# A minibinder against the DipZ C-terminal domain

The binder covered a largely β-stranded surface of the DipZ thioredoxin-like C-terminal domain-containing protein from Actinomycetota. Its first loops and strands lay along a stretch rich in aromatic residues, and its two helices lay over a neighbouring patch of hydrophobic side chains and arginines. Nothing was assayed: all structures and effects on binding were computed.

Target sequence: MPLNGFALDGVWRVADESATARGGSALEAHFQARRVFLVLSSKGNRRRAVRVLLDGRPVSAAEAGADVRDGRLEVAAQRLYRLVSLPEVEDRTLRLELPPDVTGYAFTFG

Starting 74-residue binder, the first running best: QYLKAMSVGDGGVFLFSAKILPADKNGNVKMKKKLSKEEFIKLAKEMFKKITKNFSKEDKEELKKQIEKLFKKL

Predicted starting complex, target first:
């Protein structure tokens, strides 16, 4: 995957302004930045856990954004989730593994 | 398949939209051209206005910083 590329794996339902995980769902992104953010929601505001990996390994406490603990992001309300926070700009590959009924709207890094 | 982020320097944005995600496999538009930078910025601004309706002040401010950082460089 080239720098600034991203891909959706597995089953997703794509709408005009969102995409919802439907089964075996993952997102991969190759970024060069220190922080990564996502706008996500969960159907019915139920808590759903998303696994957060950097370069094939669960994100560590030193790499995790404020919303990630033990390599997991708990998604409920529609908000800006903070996934990755590095002390300096690095070239990394993010992978998210999402349960069904988690919806993504936007992915930002920088 | 993969998509490219709209990026400048050390930042970037991916939008989860049928307008920029790959067309589906049968009978769907395959010749849809890539959005111009101006079209992408317009889509991003419209989407962000809708998706942040109920955000906290902190989340609105952080997203605004990220978007301004990116779009001022474009």
């Amino acid at each position: 995957m080239p720098l600034n590329g991203f891909a959706l794996d597995g089953v997703w339902r794509v709408a005009d302004e969102s995409a919802t995980a439907r089964g075996g769902s993952a997102l991969e992104a190759h970024f060069q930045a220190r922080r990564v953010f996502l706008v996500l929601s969960s159907k019915g505001n139920r808590r759903r856990a998303v696994r957060v990996l950097l370069d094939g390994r669960p994100v560590s406490a030193a790499e995790a954004g404020a919303d990630v603990r033990d390599g997991r992001l708990e998604v409920a309300a529609q908000r800006l989730y903070r996934l990755v926070s590095l002390p300096e700009v690095e070239d990394r590959t993010l992978r998210l593994e999402l349960p069904p009924d988690v919806t993504g709207y936007a992915f930002t890094f920088g | 398949q993969y998509l490219k982020a709209m990026s400048v320097g050390d930042g970037g944005v991916f939008l989860f939209s049928a307008k920029i995600l790959p067309a589906d496999k049968n009978g769907n538009v395959k010749m849809k051209k890539k959005l111009s930078k101006e079209e992408f910025i317009k889509l991003a601004k419209e989407m962000f206005k809708k998706i942040t309706k109920n955000f906290s002040k902190e989340d609105k401010e952080e997203l605004k910083k990220q978007i301004e950082k990116l779009f001022k460089k474009l």

Every swap was made in the binder.

## 1. G12->D

G12, in the second strand, shared a backbone hydrogen bond with target F109. Incorporating G12->D was predicted to reduce affinity. The bond survived, but binder A5 lost its contacts with target N4 and F109, suggesting that a side chain here crowded the neighbouring loop.

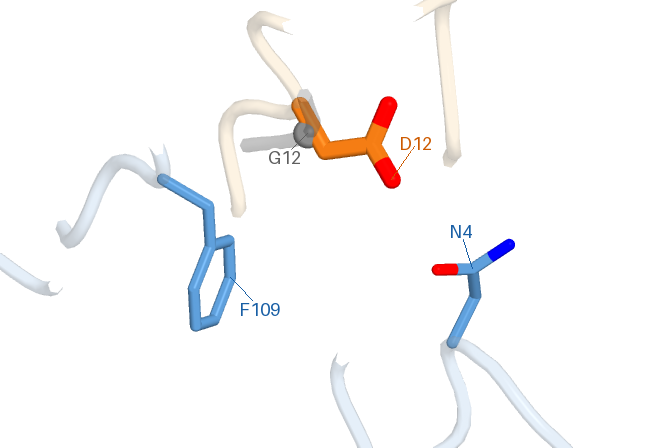
G12->D near target N4 and F109, with the old residue gray, the new orange and the target blue. Only one of the repeated predictions is pictured each time, with dashes for its possible hydrogen bonds; the text goes by what most predictions agree on, which may be fewer bonds.

## 2. F14->W/F16->Y/A18->Q

F14 packed against target F6 and F107, and F16 sat among target F6, A19, L27, Y105 and A106. Both also made backbone hydrogen bonds, as A18 did with target A15. With these swaps engineered in, the binder was modelled as a far looser partner. The pose shifted, and none of the new residues held a steady contact. The larger rings may not have fitted, though no swap was isolated.

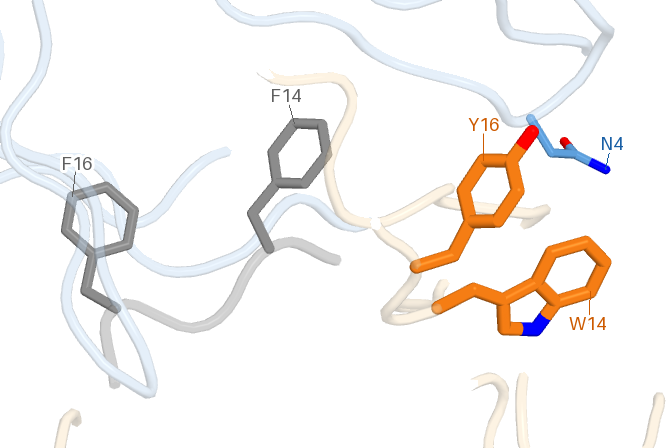
F14->W and F16->Y with target N4, the old binder superimposed on the mutant's pose.

## 3. D59->L

D59, in the second helix, formed salt bridges with target R79 and R82 and hydrogen-bonded to the backbone of target L80. For D59->L, the model expected binding to fall sharply. No reliable pose emerged, probably because leucine could supply neither the charge nor the hydrogen bond.

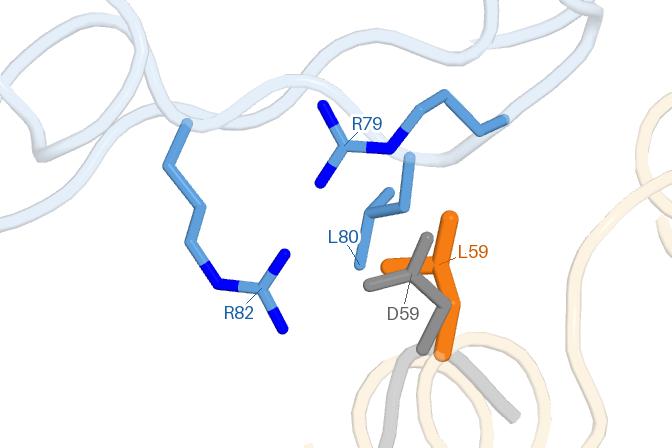
D59->L laid onto the earlier pose, beside target R79, L80 and R82.

## 4. K4->M/D59->N

Loop residue K4 only grazed target N4, while D59 paired with the target arginines. This mutant gave a large predicted affinity loss and could not be placed with confidence. Asparagine keeps aspartate's shape without its charge, so the salt bridges were the likely casualty, although K4->M may have contributed.

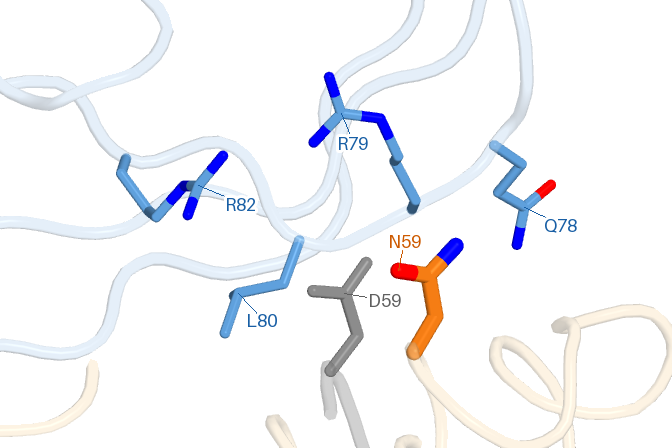
D59->N with target Q78, R79, L80 and R82.

## 5. Q1->R

The N-terminal Q1 brushed target A7. Q1->R on the binder sent predicted binding down against the running best. Arginine packed on target L8 and bonded to its backbone, but binder L21 left that residue and A5 left target F109. The new contacts apparently did not repay those displaced.

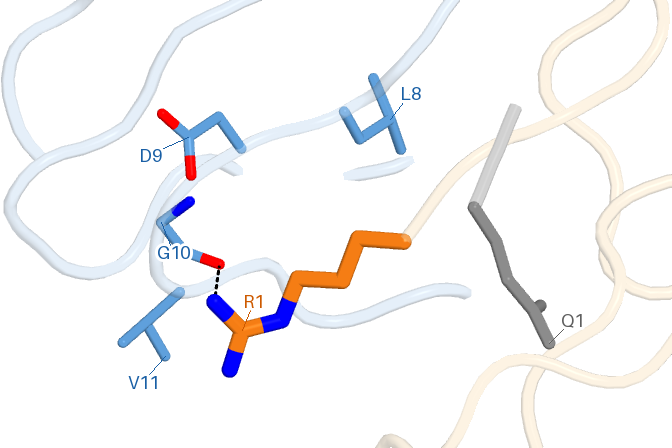
Q1->R near target L8, D9, G10 and V11, the old binder superimposed on the mutant's pose.

## 6. F14->M/D59->A

F14 lay against target F6 and F107, and D59 bridged target R79 and R82. Incorporating both swaps was predicted to reduce affinity greatly. No dependable pose was found. Losing the carboxylate could have been enough, so this said little about methionine at position 14.

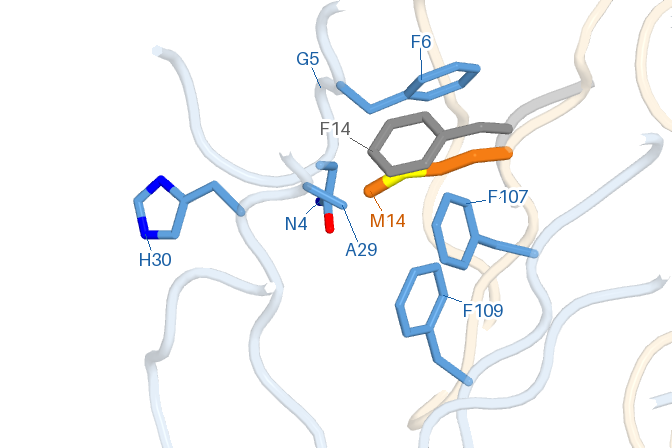
F14->M among target residues including F6, F107 and F109.

## 7. P22->K

P22, in the third strand, had no stable contact with the target. With P22->K engineered in, the binder was modelled as a far tighter partner and became the running best. Lysine itself only skimmed target V14. However, binder G27 gained a backbone hydrogen bond with target W12, and F16 and V29 reached target L8 as L21 left it. Proline lacks a backbone NH and fits strands poorly, so removing it probably let this region settle against the target.

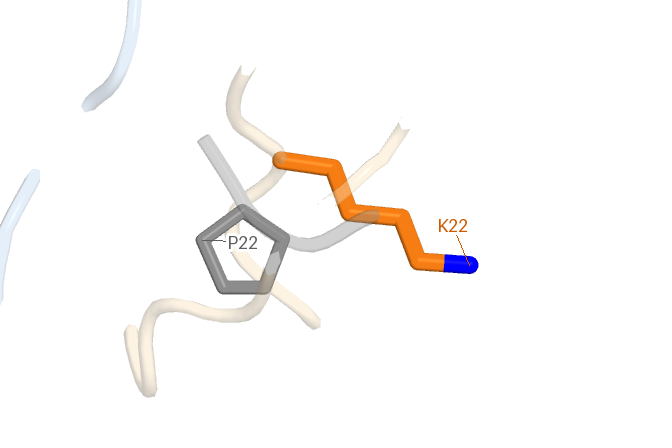
P22->K, the old binder superimposed on the mutant's pose, with no target residue near enough to draw.

## 8. V13->I/K22->E

V13 rested on target T108, and K22 lightly touched target V14. For this pair, the model expected binding to hold, and the running best stayed. Both contacts persisted. Tolerance of the reversed charge suggested that proline's removal had mattered more than lysine's arrival.

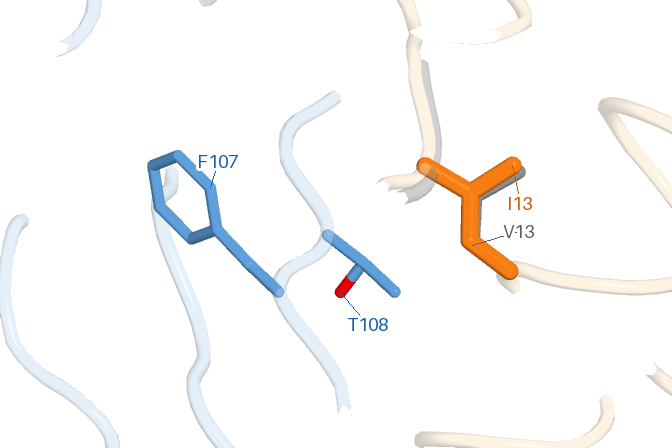
V13->I beside target F107 and T108.

## 9. Q66->K

Q66, in the second helix, packed on target F37 and hydrogen-bonded to the backbone of target G110. The mutant came out at about predicted parity and was not kept. Lysine preserved both interactions, which may explain why bringing a positive charge near target R35 had little net effect.

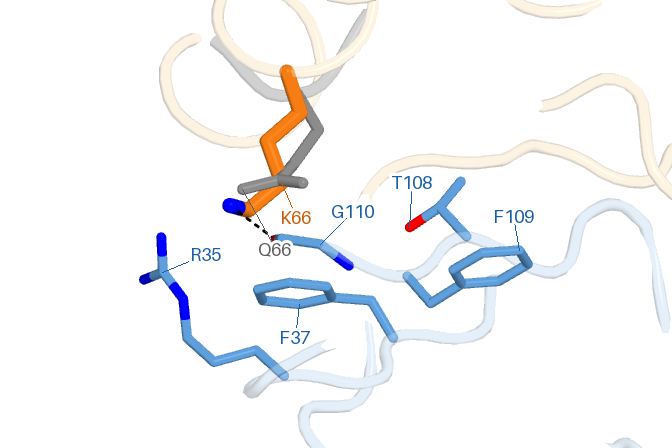
Q66->K with target R35, F37 and G110.

## 10. G27->L

G27, in the fourth strand, made a backbone hydrogen bond with target W12. G27->L on the binder lowered predicted binding relative to the running best. Leucine packed on target V11 but the bond disappeared, as though its bulk held the backbones apart.

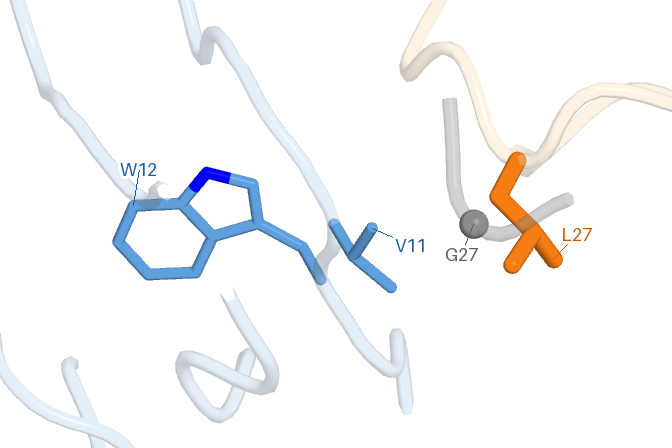
G27->L next to target V11 and W12.

## 11. F55->E

F55, between the helices, covered target V39, Q78, R79 and L80. Incorporating F55->E was predicted to cut affinity severely. Glutamate bonded to the backbone of target L80 but left V39 and Q78, while binder D59 lost its bonds to target R79 and L80. Despite the nearby arginines, this spot seemed to need a hydrophobic ring more than another acid.

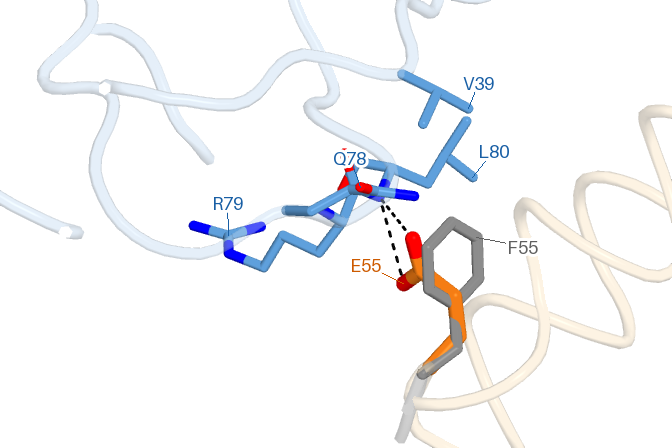
F55->E among target V39, Q78, R79 and L80.

## 12. K4->Q/A5->P/V8->A

K4 grazed target N4, G5 and F6. A5 bonded to the backbone of target N4 and packed on F109, while V8 made no lasting contact. With these swaps, the binder was modelled as a tighter partner and became the running best. P5 gave up the hydrogen bond but packed on target N4 and F109; Q4 and A8 made little or no contact. Proline may have stiffened the loop usefully, but the credit could not be divided.

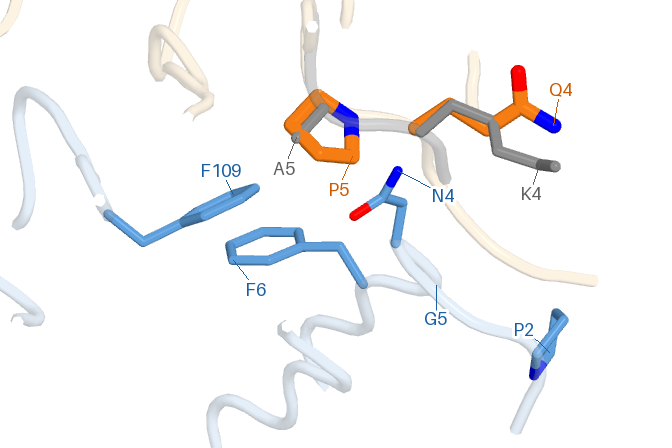
K4->Q and A5->P near target N4, F6 and F109.

## 13. F16->Y

F16 filled a pocket lined by target residues including F6, L8, A19, L27, Y105 and F107, with backbone bonds to S18 and Y105. For F16->Y, the model expected binding to fall steeply. The pose shifted, and tyrosine retained only the packing on target F6 and the bond to Y105. The largely nonpolar pocket probably had neither room nor a partner for the hydroxyl.

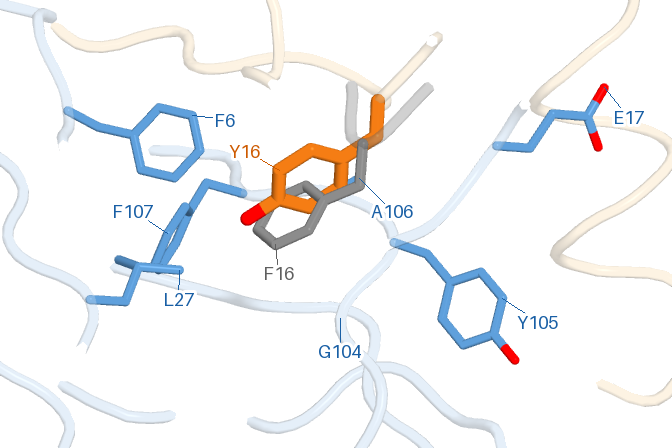
F16->Y with target residues including F6, L27, Y105 and F107.

## 14. A18->I/G27->M

A18 made backbone bonds with target A15 and D16, and G27 with target W12. The mutant gave a predicted affinity loss. I18 kept alanine's contacts, whereas M27 traded the W12 bond for packing on target V11. That echoed G27->L and made position 27 the likelier cause.

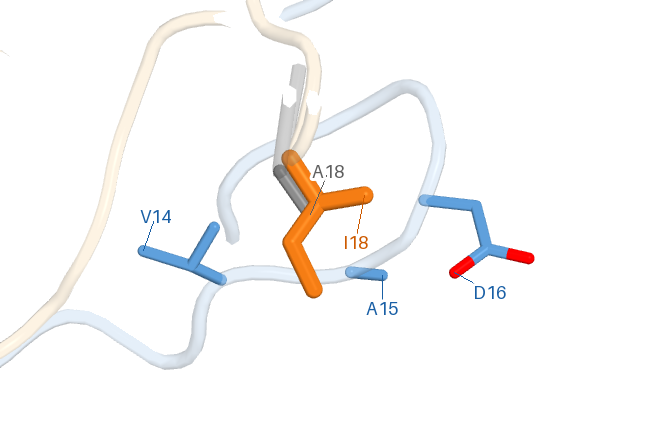
A18->I beside target V14, A15 and D16.

## 15. D10->E/G11->E

Loop residue D10 lay on target V89, and G11, in the second strand, just reached target F109 and G110. D10->E/G11->E on the binder raised predicted binding, making this mutant the running best. E10 stayed on target V89, E11 packed on G110, and binder P5 moved from target N4 to F6. Neither glutamate formed a salt bridge, so packing may have been responsible, though the contacts did not settle it.

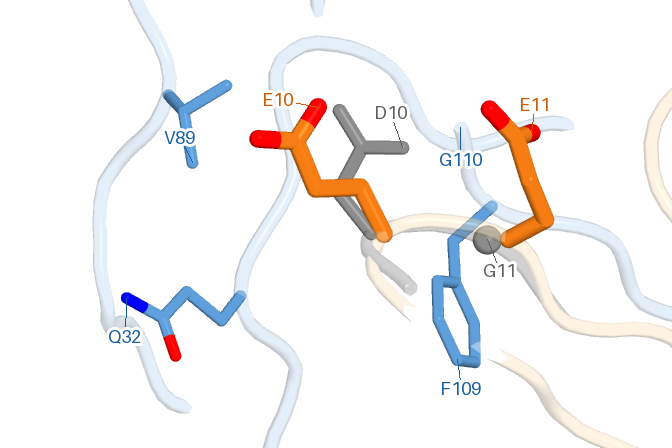
D10->E and G11->E near target Q32, V89, F109 and G110.

## 16. G12->T/A23->F/K50->H

G12 bonded to the backbone of target F109, A23 packed on target V14, and K50, in the first helix, formed a salt bridge with target E17. Incorporating these swaps was predicted to reduce affinity. F23 spread onto target W12 and R13, but H50 replaced the salt bridge with a hydrogen bond. T12 packed on target F109 while binder P5 left it, recalling G12->D. Either crowding or the lost charge could have been responsible.

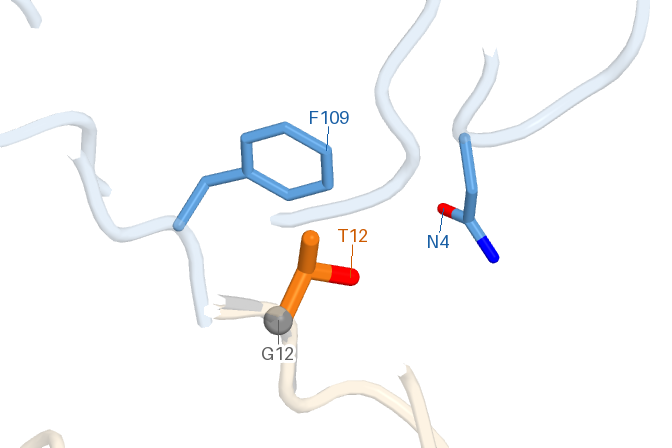
G12->T with target N4 and F109.

## 17. Y2->R

Y2 lay against target M1 and P2. With Y2->R engineered in, the binder was modelled as an essentially unchanged partner, and the swap was not kept. Arginine retained only the contact with target P2, suggesting that the ring contributed little at this edge.

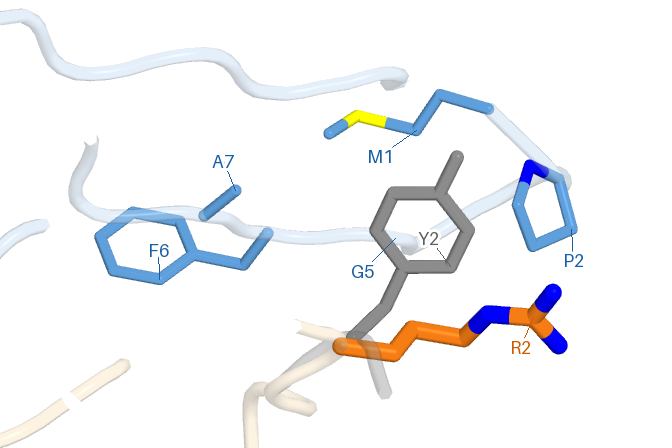
Y2->R near target M1, P2 and A7.

## 18. F16->H/F55->L/E58->D

F16 occupied its pocket, F55 covered target V39, Q78 and R79, and E58, in the second helix, grazed target R82. For these swaps, the model expected binding to fall drastically. No trustworthy pose remained. A polar ring at 16 and a smaller side chain at 55 plausibly weakened both hydrophobic anchors, though their effects were not separated.

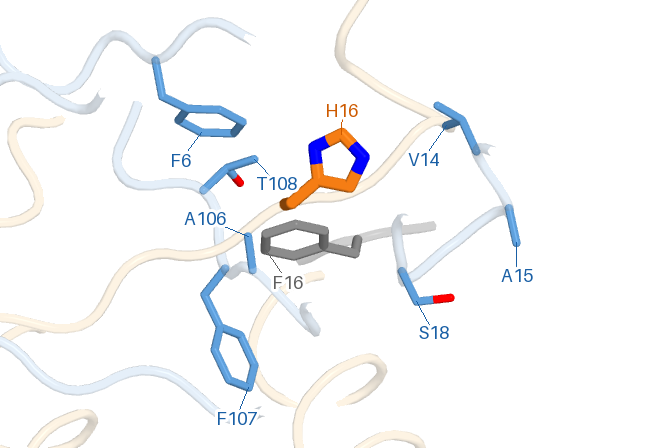
F16->H with target residues including F6, S18, A106 and F107.

## What the predictions favored

The best design was mutant 15, carrying K4->Q/A5->P/V8->A/D10->E/G11->E/P22->K. Its interface was modelled with confidence, and its predicted binding was far better than the start's.

Final sequence: QYLQPMSAGEEGVFLFSAKILKADKNGNVKMKKKLSKEEFIKLAKEMFKKITKNFSKEDKEELKKQIEKLFKKL

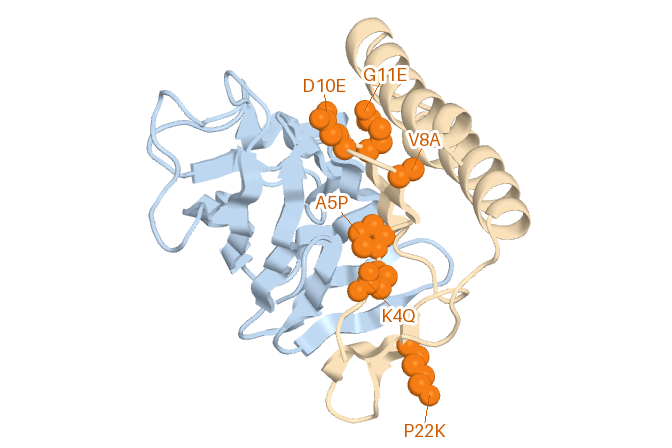
The final complex, with the target pale blue, the binder pale orange and side chains changed from the start as orange spheres.

The predictions favored three anchors on the binder: phenylalanine at 16 in the pocket around target F6 and Y105, phenylalanine at 55 over target V39, and aspartate at 59 against target R79 and R82. F14 on target F6 and F107, and K50 opposite target E17, also seemed worth keeping, though neither was changed alone.

Backbone fit appeared to matter too. The predictions favored glycine at 12 and 27, where the binder paired with target F109 and W12, and lysine or glutamate over proline at 22. Positions 2, 13 and 66 tolerated the swaps tried. The changes to avoid were polar groups at 16 or 55, loss of the charge at 59, and bulk that added side-chain contact at the expense of backbone pairing.